Side-chain swaps in a nanobody against a CBS domain-containing protein

The target, a CBS domain-containing protein from Desulfobacterales: MESCKVKTVLMPFSSGVSLDYAVTPEDRLTHAVQLMLLYGINRIAVVKNGHPMGIVRLDDALEKLGLKKYV

The starting nanobody: EVQLVESGGGLVQPGGSLRLSCAASGRISSGGNMGWYRQAPGKGRELVAGIMVSRSLAGYADSVKGRFTISRDNAKNTLYLQMNSLRPEDTAVYYCAFRKRFGTTPSESNWDYWGQGTLVTVSS

Co-folded model of the target and the binder:
């Protein structure tokens, strides 16, 4: 769980998501969640070597981390 | 029709602590996000911390990680910012904000409600 990475919940890229606020596939999933909570956003772009790879959705990240089941 | 009122600002020496409060009136939706911004003299507003209303899950700007803690008391409808190990660069007017729903872009124009601000001065 502590080594869970962004790539494990990667979703296809969708319109309306800013590339100015991005994480990498190798970032910890908890890092992506913390940024989304800070920014108040429910999805964040995933970029590798300047190339858009997709997005992570907040709900999917919380579920993967086991945080959603306590709601 | 939400009103946000900050309090707890003041003058403190470097290394000191303050706790800011943000009393909310009106309904704070469970699907929303609350946060703290700050604005130093001559600068734009910057994000400090955000919290998911439905849970005690929070995110922090790198400049305050490990020193600041955002929290919420649902029963009192009050948001807090505990600020420890304060530095002169933390001097700013601190603003509480609420948005009804998480958005897709981080923009301060996307926040639905703002407080009036409370001044924090860190100086010896």
């Amino acid at each position: 769980m502590e080594s869970c990475k962004v790539k494990t919940v990667l979703m296809p890229f969708s319109s309306g998501v800013s590339l100015d606020y991005a994480v990498t596939p190798e970032d910890r999933l908890t890092h992506a969640v913390q940024l989304m909570l800070l920014y108040g956003i429910n999805r964040i772009a995933v970029v590798k070597n300047g190339h858009p790879m997709g997005i992570v959705r907040l709900d999917d990240a919380l579920e993967k981390l086991g945080l959603k089941k306590y709601v | 029709e939400v009103q946000l009122v900050e309090s707890g600002g003041g003058l403190v020496q470097p290394g000191g602590s303050l706790r800011l409060s943000c009393a909310a009136s009106g309904r704070i939706s469970s699907g929303g996000n609350m946060g703290w911004y700050r604005q130093a003299p001559g600068k734009g507003r910057e994000l400090v911390a955000g919290i998911m209303v439905s849970r005690s899950l929070a995110g922090y700007a790198d400049s305050v990680k490990g020193r600041f803690t955002i929290s919420r008391d649902n029963a009192k409808n009050t948001l807090y910012l505990q600020m420890n190990s304060l530095r002169p660069e933390d001097t700013a007017v601190y603003y509480c904000a609420f948005r009804k729903r998480f958005g897709t872009t981080p923009s301060e124009s996307n926040w639905d409600y703002w407080g009036q601000g409370t001044l924090v001065t860190v100086s010896s």

The site combines a helical, largely hydrophobic surface around target Leu37, Leu58 and Leu62 with the loop from Gly40 to Asn42. The nanobody approaches it with CDR2, CDR3 and framework Leu47. Numbering is sequential along each chain, with no antibody scheme. All structures and effects on binding here are computed, not measured. Each design is compared with the parent, meaning the best sequence so far, and every swap is in the nanobody.

The first design is L57I in CDR2, where leucine rests against target Leu67. The modelled interface deteriorates. Isoleucine keeps that contact and adds target Leu37, so lost packing is no explanation; branching next to the backbone may suit this position less well.

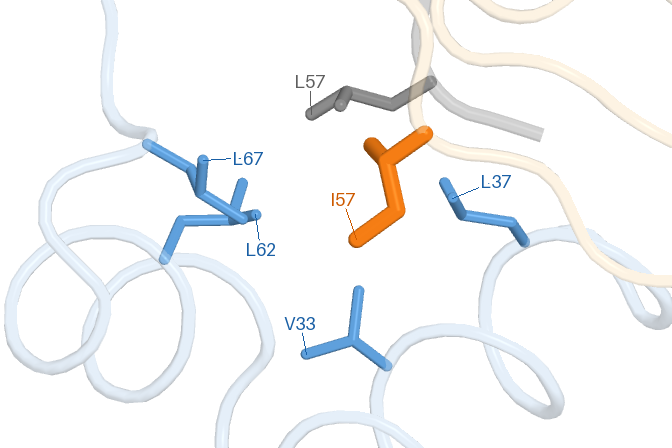
L57I with target Val33, Leu37, Leu62 and Leu67, showing the old side chain in gray, the new one in orange and target residues in blue. Here and below, any dashes link polar atoms that lie close in one sampled model; the description keeps to bonds found in a majority of the models.

T105K replaces a CDR3 threonine that only grazes target Gly16, Ser18 and Ile41. Predicted binding is about the same. Lysine still brushes Gly16 and Ile41, and its charge finds no evident partner.

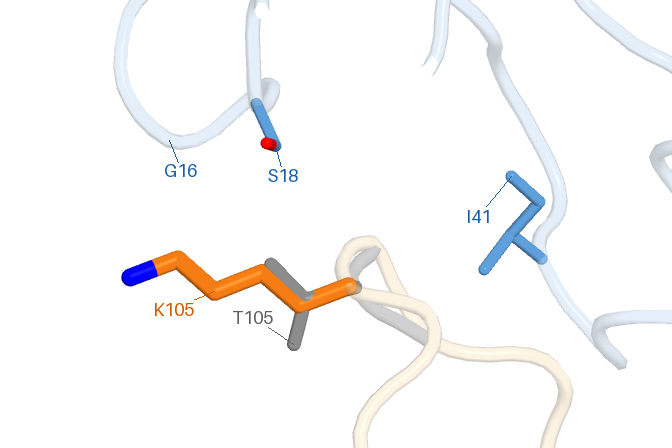
T105K beside target Gly16, Ser18 and Ile41.

Gly59 in CDR2 lies just within reach of target Gln34, Leu37 and Leu38, and G59P puts a proline there. The design is far less likely to bind, by the model, and no reliable binding pose emerges. The ring may crowd the target helix or distort the nanobody backbone.

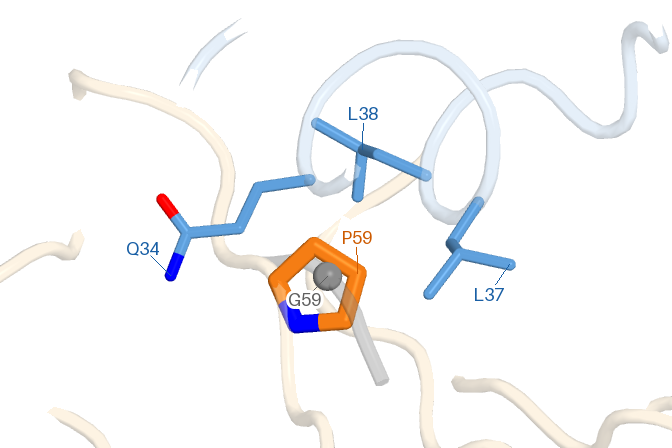
G59P with target Gln34, Leu37 and Leu38.

G103N changes a CDR3 glycine whose backbone hydrogen-bonds to the backbones of target Gly40 and Asn42. The modelled interface holds steady. Asparagine keeps this pairing, which needs no side-chain atoms, while nanobody Arg55 picks up a contact with target Lys69.

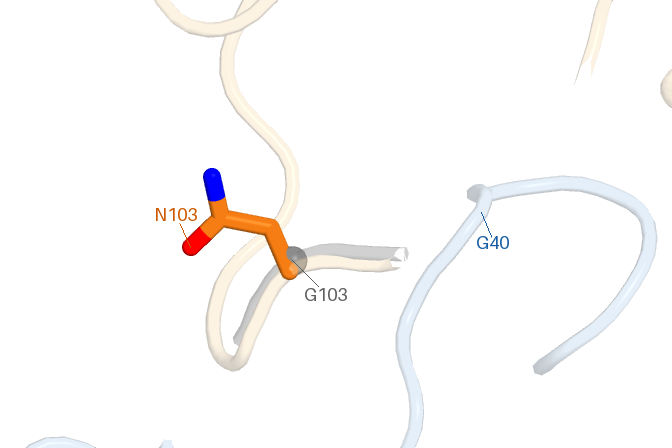
G103N next to target Gly40.

Also in CDR3, Arg99 sits against target Gly40 and hydrogen-bonds to its backbone. Swapping it for tyrosine, R99Y, is predicted to destabilize the complex severely. The model cannot place this variant with confidence. A rigid ring is probably a poor substitute for a flexible chain that can bring a donor to a backbone carbonyl.

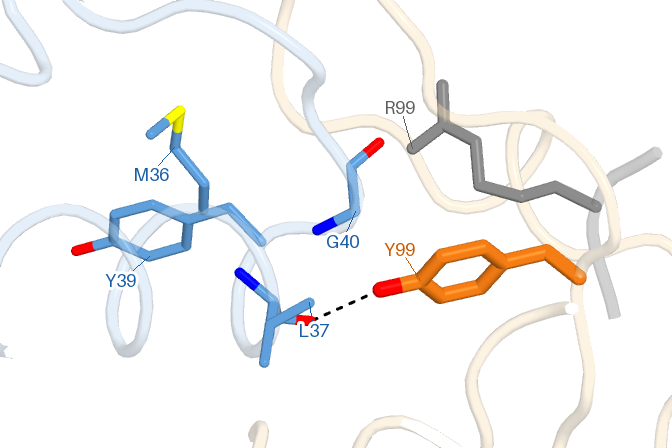
R99Y with target Met36, Leu37, Tyr39 and Gly40.

R99D exchanges the same arginine, Gly40's hydrogen-bond partner, for aspartate. The modelled interface deteriorates, though less than with tyrosine. Aspartate hardly reaches Gly40 and has no side-chain donor to offer it, which likely explains the loss. A new hydrogen bond from nanobody Thr105 to the backbone of target Gly16 does not make up for it.

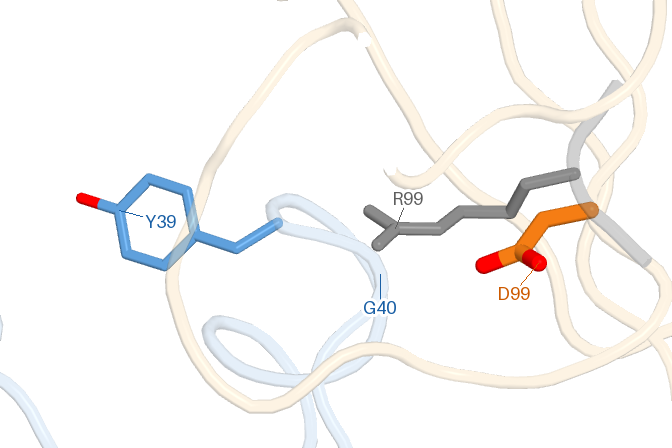
R99D near target Tyr39 and Gly40.

S54G removes the side chain of a CDR2 serine that has no lasting contact with the target. This design is more likely to bind, by the model, and becomes the parent. Glycine makes only a faint contact with target Tyr70, too little to explain the gain. Its backbone freedom may let CDR2 settle more comfortably.

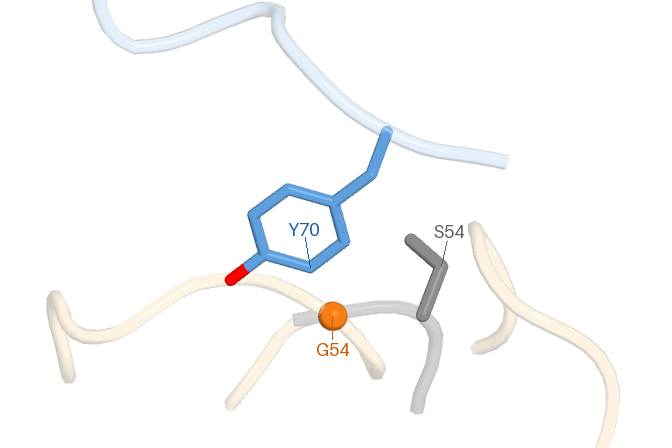
S54G with target Tyr70.

N110S alters Asn110 in CDR3, which likewise has no consistent target contact. The predicted stability of the complex hardly moves, and the swap is not kept. Serine stays clear of the target too, although a backbone hydrogen bond appears between nanobody Phe102 and target Asn42.

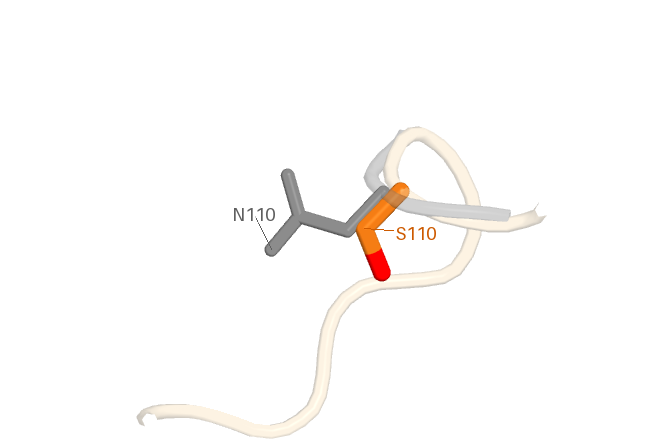
N110S, with no target residue close enough to draw.

Phe102 in CDR3 nestles among target Leu37, Gly40, Ile41, Asn42 and Leu58, and F102Y adds a hydroxyl to it. By the model, binding is about as likely as before. Tyrosine keeps the same neighbours, suggesting that the ring does the work. Elsewhere, nanobody Asn33 gains a hydrogen bond to the backbone of target Leu37 and nanobody Met52 packs against that leucine, while Arg99 loses a hydrogen bond to the backbone of target Tyr39.

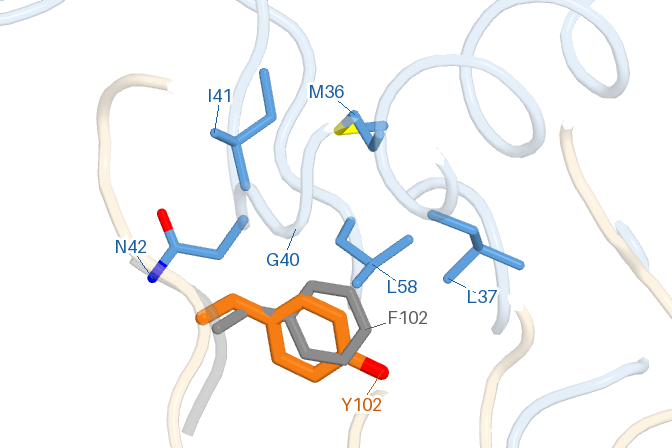
F102Y among target Met36, Leu37, Gly40, Ile41, Asn42 and Leu58.

P106S replaces the CDR3 proline that lies against target Tyr21, Tyr39 and Ile41. The modelled interface is essentially no better or worse. Serine touches both tyrosines but not Ile41, so neither that contact nor proline's rigidity seems essential.

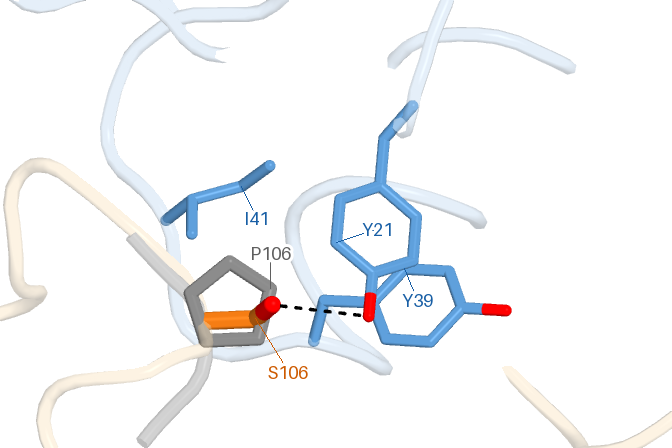
P106S with target Tyr21, Tyr39 and Ile41.

G59S returns to the glycine that skims target Gln34, Leu37 and Leu38. It is predicted to destabilize the complex sharply, and the pose becomes uncertain. Since small serine fares as badly as proline, this position probably lacks room for a side chain or needs a backbone shape that favors glycine.

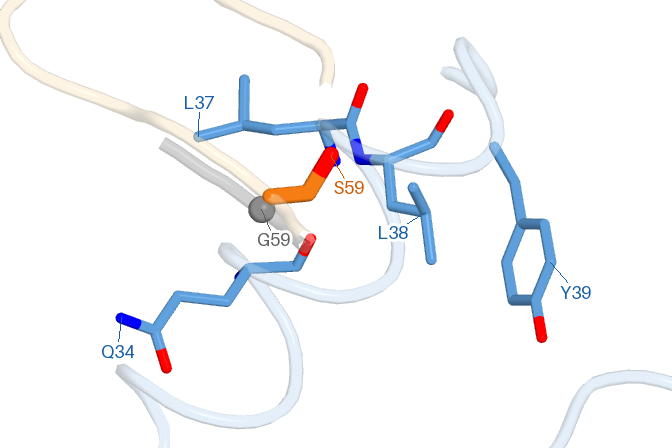
G59S laid onto the parent's pose, with target Gln34, Leu37, Leu38 and Tyr39.

In the parent, Arg55 of CDR2 hydrogen-bonds to the backbone of target Leu67 and leans on Lys68. R55L puts leucine in its place. The modelled interface improves, and this becomes the new parent, carrying S54G as well. Leu55 packs against target Leu37, Leu62 and Leu67, and nanobody Ala58 gains a backbone hydrogen bond to target Gln34. Covering a greasy patch is likely worth more than the arginine's exposed hydrogen bond, and the swap also removes a positive charge from beside a lysine.

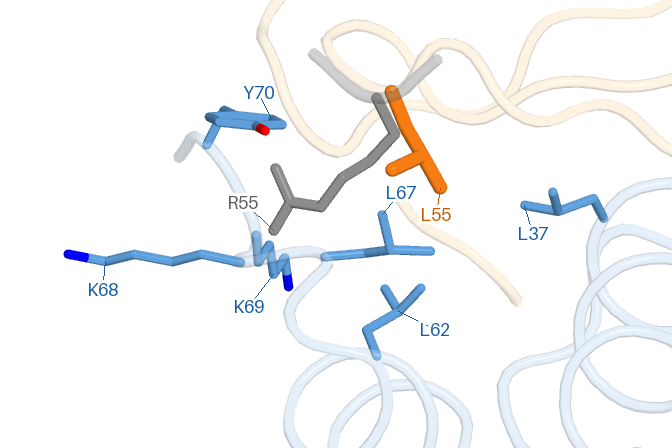
R55L with target Leu37, Leu62, Leu67, Lys68, Lys69 and Tyr70.

L55V shortens that new leucine, which touches target Leu37, Leu62 and Leu67. Predicted binding is little changed, so leucine stays. Valine retains only Leu62; nanobody Leu57 now meets target Leu67, and nanobody Ser30 loses target Val71. A smaller aliphatic group seems sufficient, perhaps because Leu57 covers some of the vacated surface.

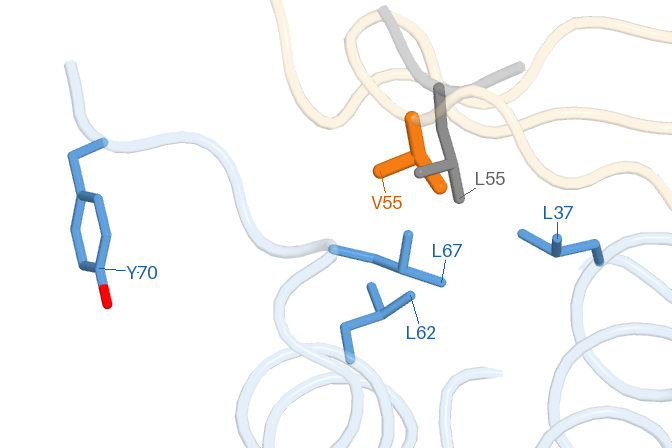
L55V with target Leu37, Leu62, Leu67 and Tyr70.

M52F changes the CDR2 methionine lying on target Leu58 and Leu62. The design is much less likely to bind, by the model. Phenylalanine keeps both contacts and adds target Leu37, but the contact of nanobody Ser30 with target Val71 disappears, as does the hydrogen bond from nanobody Ala58 to target Gln34. The stiff ring may push neighbouring parts of the interface apart where methionine can bend to fit.

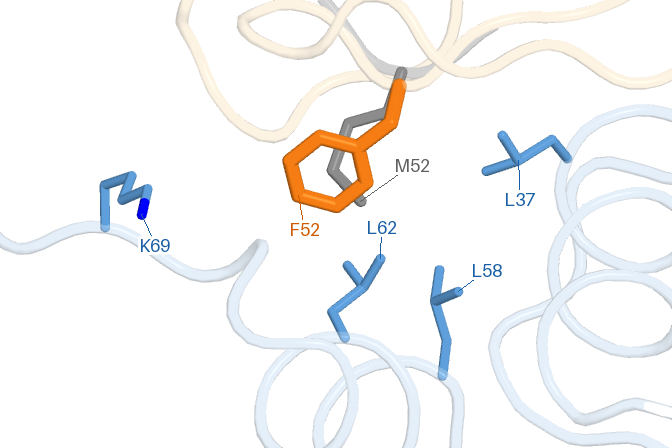
M52F with target Leu37, Leu58, Leu62 and Lys69.

L55Y places tyrosine where leucine meets target Leu37, Leu62 and Leu67. This swap is predicted to destabilize the complex. Tyrosine keeps Leu62 but otherwise reaches toward target Lys69. As with valine, nanobody Leu57 gains target Leu67 and Ser30 loses target Val71, so those shifts alone cannot explain the decline. A large ring with a polar tip probably fits the leucine patch less well than a compact aliphatic group.

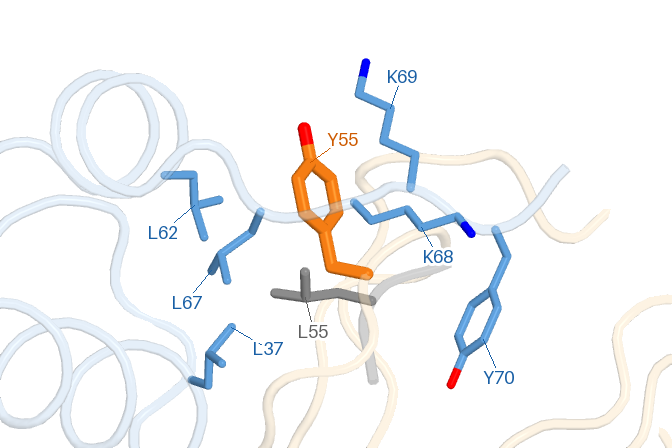
L55Y with target Leu37, Leu62, Leu67, Lys68, Lys69 and Tyr70.

P106M revisits the proline against target Tyr21, Tyr39 and Ile41. The swap is predicted to stabilize the complex and is carried forward. Methionine touches the two tyrosines and gives up Ile41, just as serine does, so the list of neighbours does not explain the difference. Its longer, sulfur-containing chain plausibly lies more snugly against the aromatic rings.

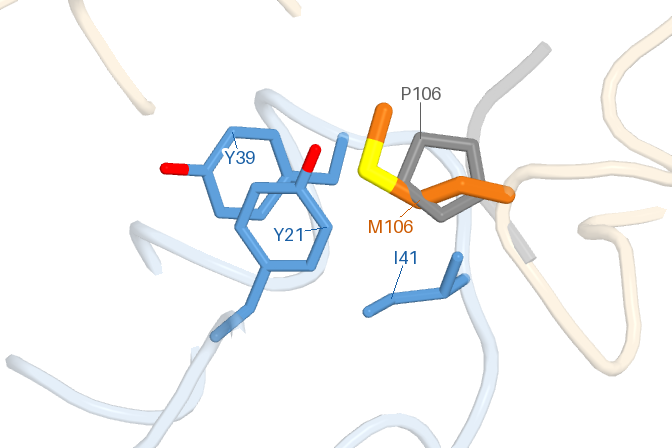
P106M with target Tyr21, Tyr39 and Ile41.

The best design overall combines S54G, R55L and P106M. By the model it is far more likely to bind than the starting nanobody, and its interface is predicted with confidence.

Its sequence: EVQLVESGGGLVQPGGSLRLSCAASGRISSGGNMGWYRQAPGKGRELVAGIMVGLSLAGYADSVKGRFTISRDNAKNTLYLQMNSLRPEDTAVYYCAFRKRFGTTMSESNWDYWGQGTLVTVSS

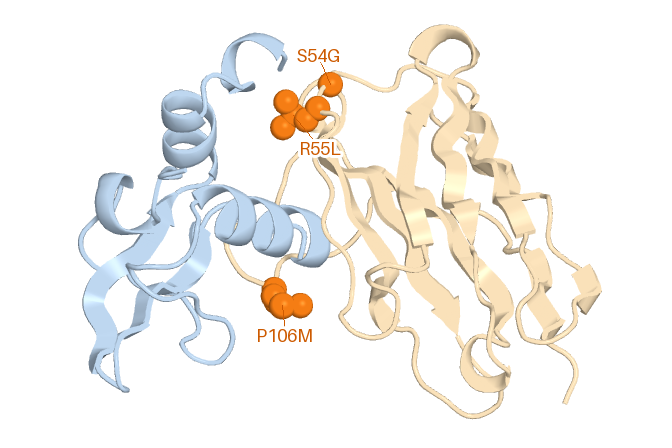
The whole final complex, with the target in pale blue, the nanobody in pale orange and side chains that differ from the start as orange spheres.

The predictions favor a binder that covers this target's hydrophobic surface with aliphatic CDR2 side chains. In the final model, Met52 lies on target Leu58, Leu62 and Val71, Leu55 on Leu62, Tyr70 and Val71, and Leu57 on Val33, Gln34 and Leu37. Valine also serves at 55, and glycine is preferred to serine at 54. The backbone of nanobody Ala58 hydrogen-bonds to target Gln34, while framework Leu47, never varied, covers target Leu38 and Tyr39.

In CDR3, the model favors arginine at 99 to hydrogen-bond to target Gly40, an aromatic ring at 102 between target Leu37, Ile41 and Leu58, backbone pairing from 103 to target Gly40 and Asn42, and methionine at 106 against target Tyr21 and Tyr39. Positions 105 and 110 seem to matter little, judging by the single swap at each. The predictions argue against aromatic rings at 52, 55 and 99, aspartate at 99, isoleucine at 57, and giving up the glycine at 59.